Interviewer: The target is the flagellar protein FliT, from a hydrothermal vent metagenome: MNAMARETQWQNIMQMTEQLRELSTQEDWQKMNEVSTQRQIKLEHFFASSVAESEVELVAEGIQKILHSDQILMQISQKQKQQISSEVQKISSGRQAVKAYGQFKNA

The starting antibody Fv is: VH: EVQLVESGGGLVQPGGSLRLSCAASGFTSVLSIAHWVRQAPGKGLEWVAGIIPVISYPYYADSVKGRFTISADTSKNTAYLQMNSLRAEDTAVYYCARNGENQLQIFYYWGQGTLVTVSS VL: DIQMTQSPSSLSASVGDRVTITCRASQDIDKFLAWYQQKPGKAPKLLISWASNLESGVPSRFSGSGSGTDFTLTISSLQPEDFATYYCQQQLTPSWTFGQGTKVEIK

Where does it sit?

Designer: On a mostly helical surface. VH covers a hydrophobic patch including the target's L43, F47, I63 and L67, while VL lies along H68, I72 and Q75. Numbering is sequential along each chain; binder residues carry VH or VL, and the rest are the target's. All structures and outcomes here are model predictions, so experiments might show something different.

Interviewer: VH I55, in CDR-H2, rests against F47, V51, V59 and A60. Does VH I55G make a better binder?

Designer: No, it is predicted to be far poorer, and has no reliable pose. Glycine has no side chain to cover that patch, which probably removes an anchor.

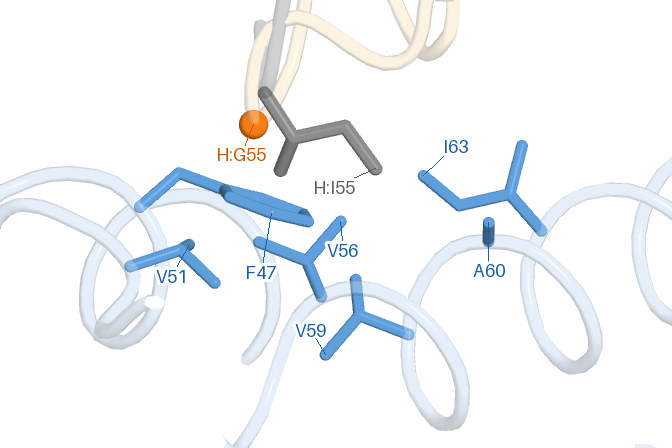
VH I55G is overlaid on the earlier pose near F47, V51, V59 and A60, with the old side chain gray, the new residue orange and the target blue. Here and below, any dashes link polar atoms that lie close in one sampled model; the text counts only contacts that most of the models share.

Interviewer: VL P94, in CDR-L3, lies against Q64. Does VL P94M help, hurt or do neither?

Designer: It is computed to be neutral. Methionine also meets Q64, though VH Y59 loses its hydrogen bond there. The longer side chain finds no new partner.

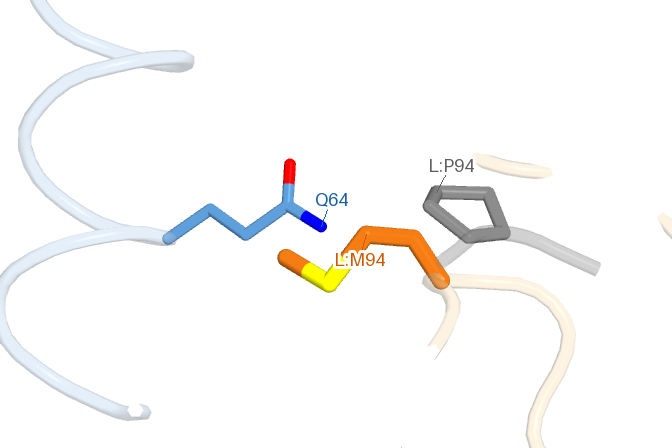
VL P94M is shown beside Q64.

Interviewer: VH Q103, in CDR-H3, contacts M74. Is VH Q103F an improvement?

Designer: No, a large predicted step backward. With no trustworthy pose, I can only suggest that a rigid ring fits poorly where flexible glutamine sits.

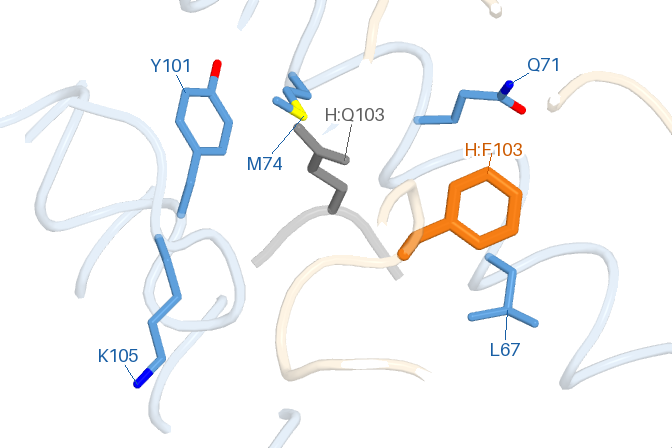
VH Q103F is shown with L67, Q71 and M74.

Interviewer: VL F32, in CDR-L1, leans on H68. With VL F32W, is the complex more or less stable?

Designer: More stable, by prediction, making this the current lead. Tryptophan keeps H68 and reaches I72. The broader ring's extra coverage plausibly outweighs a lost backbone hydrogen bond from VL L92 to H68.

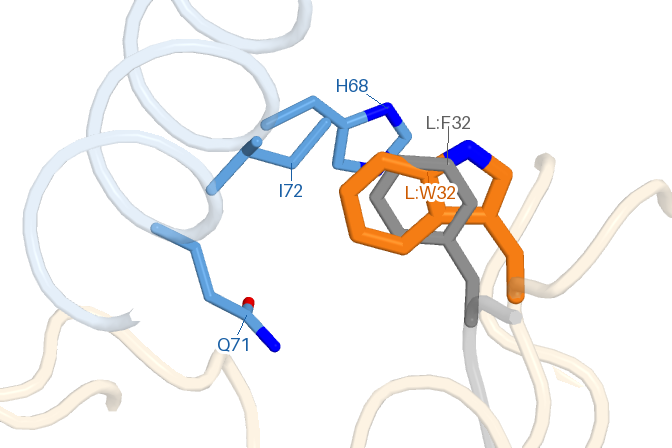
VL F32W is shown with H68, Q71 and I72.

Interviewer: The next variant combines VH G100V, VH L104F, VL L92Y and VL P94E. VH G100 has no stable contact, and VH L104 now only grazes L67, D70, Q71 and M74. VL L92 brushes H68, and VL P94 meets Q64. Does binding go down?

Designer: No, predicted binding goes up, and all four carry forward. The pose shifts, with VH F104 settling against M32, S36, D70 and L73. VH E101 gains a salt bridge to R39 and contact with L67, but sits near the similarly charged D70. VH L31 leaves F47. The other three new residues touch little or nothing. Burying the phenylalanine is an attractive explanation, but no swap is isolated.

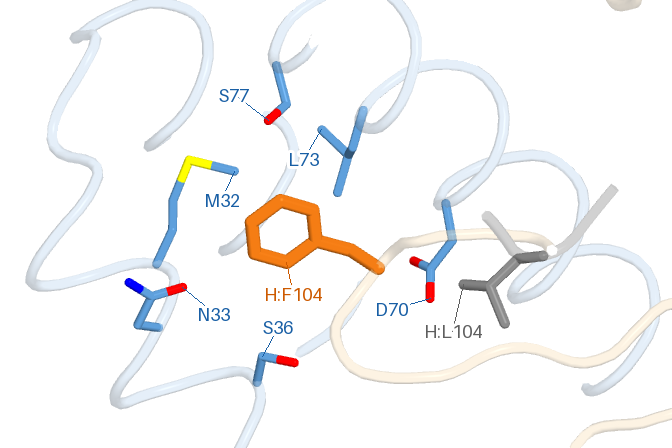
VH L104F is shown near M32, S36, D70 and L73, with the old binder overlaid on the new pose.

Interviewer: VL N53, in CDR-L2, sits against Q75. Is VL N53Y a better binder than the current lead?

Designer: No, a poorer one in the prediction. Tyrosine keeps Q75 and hydrogen-bonds to Q78, but VH I55 loses F47 and V56, and the VH E101 salt bridge breaks. Accommodating the ring may pull VH out of position.

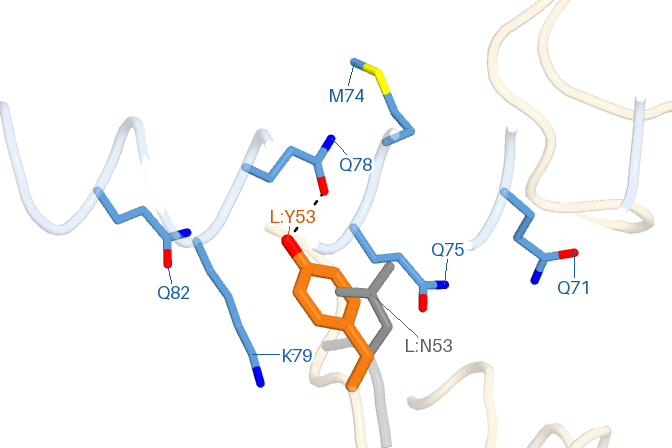
VL N53Y is shown with Q75 and Q78.

Interviewer: Take VH E101P with VL S52R, VL N53Y and VL E55V. VH E101 contacts R39, L67 and D70. VL S52 hydrogen-bonds to Q75, VL N53 rests on it, and VL E55 skims M74. How do you rate the set?

Designer: It hurts predicted binding. Proline retains only L67, arginine hardly reaches Q75, tyrosine moves to M74 and Q78, and valine has no lasting contact. VH Y108 also loses its hydrogen bond to Q71. The missing polar contacts may explain it, though blame cannot be divided.

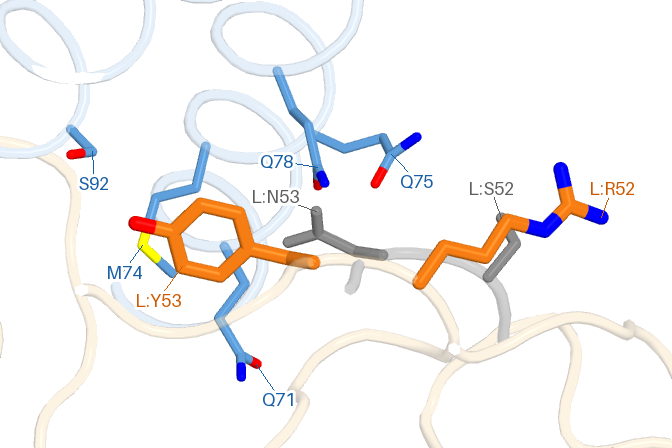
VL N53Y and VL S52R are shown with M74, Q75 and Q78.

Interviewer: VH E101, in CDR-H3, pairs with R39 and lies against L67 and D70. Is VH E101H alone an improvement?

Designer: Yes, a predicted improvement, and it becomes the current lead. Histidine keeps L67 and hydrogen-bonds to D70, while VH Q103 gains backbone hydrogen bonds with R39 and Q40. Replacing repulsion between two acids with a hydrogen bond seems worth more than the salt bridge and a lost VH I55 contact with V56.

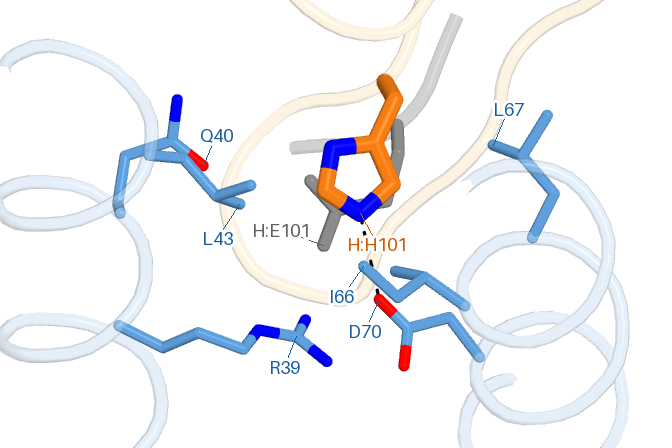
VH E101H is shown with R39, L67 and D70.

Interviewer: Consider VH I52V, VH F104I, VH Y108F and VL S52E. VH I52 covers A60 and I63, and VH F104 contacts M32, S36, D70 and L73. VH Y108 hydrogen-bonds to Q71, and VL S52 to Q75. More or less stable?

Designer: Less stable, as modelled. Valine loses A60, isoleucine loses M32 and S36, and both hydrogen bonds disappear, with glutamate merely brushing K79. VH I55 also leaves F47. Thinner packing and fewer polar links probably both contribute.

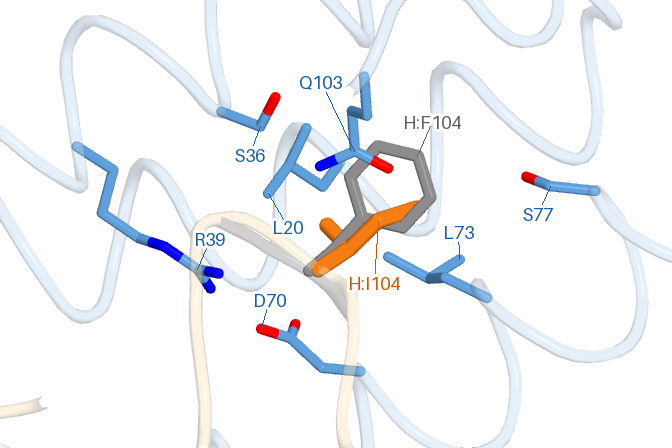
VH F104I is shown with S36, D70 and L73.

Interviewer: If VL S52R alone replaces that serine bonded to Q75, does binding drop?

Designer: Yes, predicted binding drops sharply. Arginine makes no consistent contact, and VH Q103 loses its hydrogen bonds with T37, R39 and Q40. Serine's short hydroxyl seems better matched to Q75, but the local contacts don't explain the distant losses.

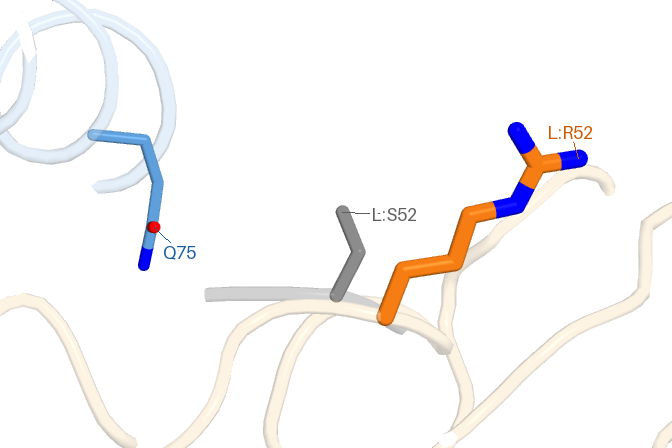
VL S52R is shown beside Q75.

Interviewer: Now VH Y57K, VH H101F, VH F104L and VL E94P. VH Y57 rests on V56 and A60, VH H101 on L67 and D70, VH F104 between M32, S36, D70 and L73, and VL E94 on Q64. A better binder?

Designer: No, it is expected to be much poorer. Lysine forms a salt bridge with E57 but leaves V56, phenylalanine cannot hydrogen-bond to D70, leucine misses M32, and proline only skims Q64. VH L31 loses I66, and VH I52 loses A60 and I63. One salt bridge apparently cannot offset all that.

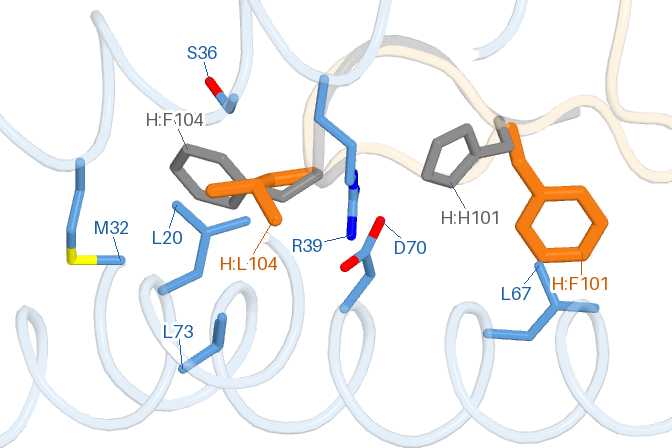
VH F104L and VH H101F are shown with M32, L67, D70 and L73.

Interviewer: Suppose VH Y57K, VH H101F and VH F104L come with VL W32Y instead. That tryptophan spans H68, Q71 and I72. Helpful, harmful or neutral?

Designer: Harmful in the prediction, though less severely. Tyrosine gives up I72, and the D70 hydrogen bond and M32 contact are again missing. Lysine pairs with E57 while keeping V56, and VH I52 retains I63, which may soften the loss.

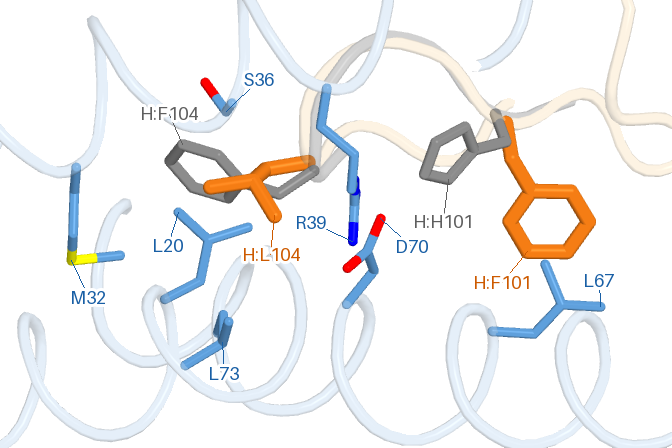
VH F104L and VH H101F are shown in this variant with M32, S36, L67 and D70.

Interviewer: VH Q103 now touches S36, hydrogen-bonds to T37, and makes backbone hydrogen bonds with R39 and Q40. Does VH Q103L improve on the current lead?

Designer: No, they are computed to be roughly equal. Leucine lies against S36 and Q40 and keeps only the R39 bond, so packing may compensate for lost hydrogen bonds. Phenylalanine's large penalty came in the earlier pose, which limits comparison.

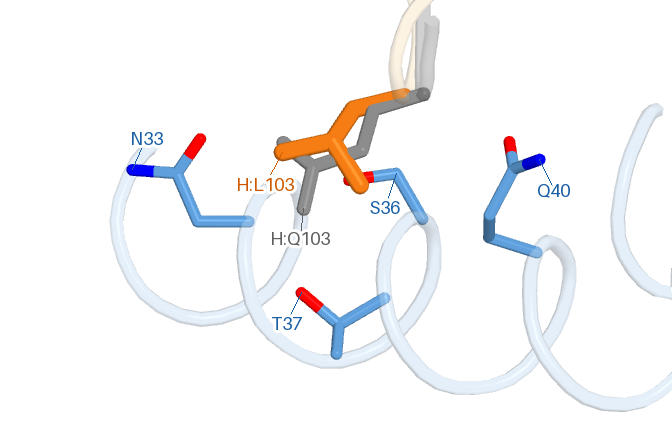
VH Q103L is shown with S36, T37 and Q40.

Interviewer: VH Y108, in CDR-H3, hydrogen-bonds to Q71. What does VH Y108N do to stability?

Designer: The modelled complex is less stable. Asparagine is polar, but apparently too short to reach Q71. Phenylalanine, lacking the hydroxyl, also loses this contact, so both reach and a polar tip seem necessary.

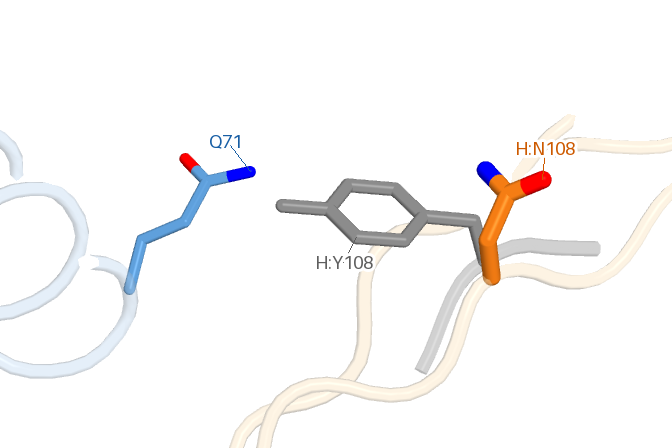
VH Y108N is shown beside Q71.

Interviewer: VH Y57 lies on V56 and A60, and VL L54 grazes Q78. With VH Y57R and VL L54M, does binding go down?

Designer: No, predicted binding holds steady. Arginine keeps V56 and forms a salt bridge with E57, and methionine makes a backbone hydrogen bond with Q78. Contact with A60 goes, as does the VH Y59 bond to Q64. Gains and losses may cancel, and the current lead stays.

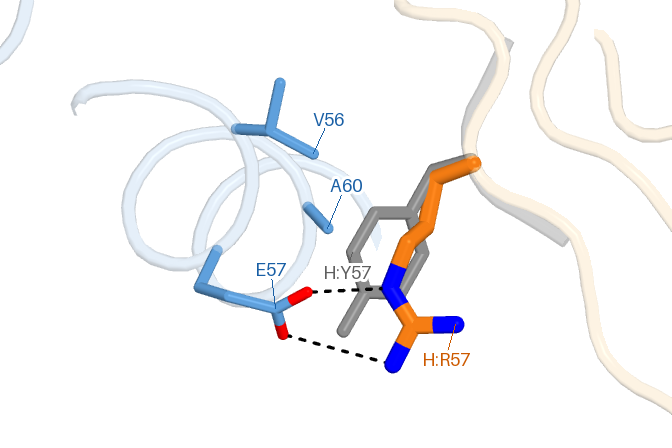
VH Y57R is shown with V56, E57 and A60.

Interviewer: VH F104 contacts M32, S36, D70 and L73, while VL W50, in CDR-L2, covers Q71, I72 and Q75. Do VH F104M and VL W50V make a better binder?

Designer: Yes, a better one by prediction, and both are kept. Methionine holds those contacts and adds L20, perhaps because its flexible chain threads deeper. Valine releases I72 but makes a backbone hydrogen bond with Q75. VL K31 picks up I72 and bonds to Q75, possibly using the freed space, while VL S49 loses its bond to Q71. Neither swap can take sole credit.

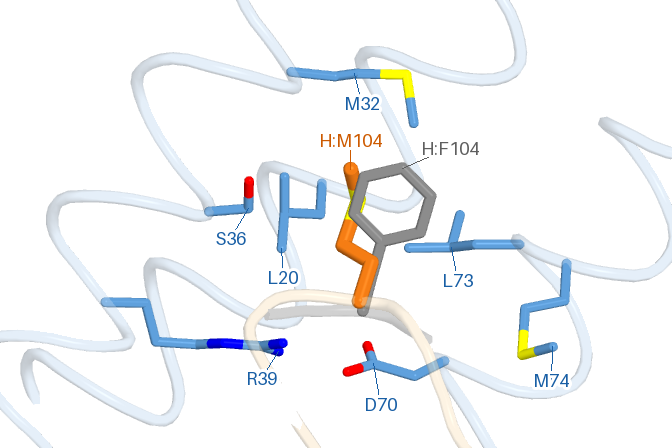
VH F104M is shown with L20, M32, S36, D70 and L73.

Interviewer: Which design comes out best overall?

Designer: That last variant, predicted to be far better than the start, with a confidently modelled interface. It carries VH G100V, E101H and L104M, and VL F32W, W50V, L92Y and P94E: VH: EVQLVESGGGLVQPGGSLRLSCAASGFTSVLSIAHWVRQAPGKGLEWVAGIIPVISYPYYADSVKGRFTISADTSKNTAYLQMNSLRAEDTAVYYCARNVHNQMQIFYYWGQGTLVTVSS VL: DIQMTQSPSSLSASVGDRVTITCRASQDIDKWLAWYQQKPGKAPKLLISVASNLESGVPSRFSGSGSGTDFTLTISSLQPEDFATYYCQQQYTESWTFGQGTKVEIK

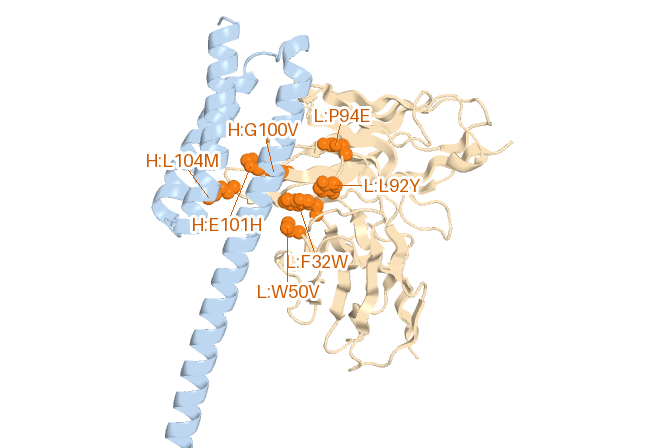
The final complex shows the target in pale blue, the binder in pale orange and side chains changed from the start as orange spheres.

Interviewer: What does this target want from a binder?

Designer: The predictions favor hydrophobic coverage from F47 to L67, supplied by VH V30, L31, I33, I52, V54 and especially I55. They favor histidine over glutamate at VH 101, beside D70, and a long nonpolar side chain at VH 104 reaching M32 and L73, although that position is only varied alongside others.

Along H68 to Q78, they favor tryptophan at VL 32, tyrosine at VH 108, and compact polar residues at VL 52 and 53. Valine at VL 50 does well together with methionine at VH 104. VH 103 accepts glutamine or leucine, and VL 94 appears tolerant.

They disfavor removing the VH 55 side chain, shortening VH 108, and placing arginine at VL 52, tyrosine at VL 53 or, in the starting pose, phenylalanine at VH 103. No variant adding a salt bridge to E57 brings a predicted gain, so preserving the existing packing and hydrogen bonds looks the safer choice.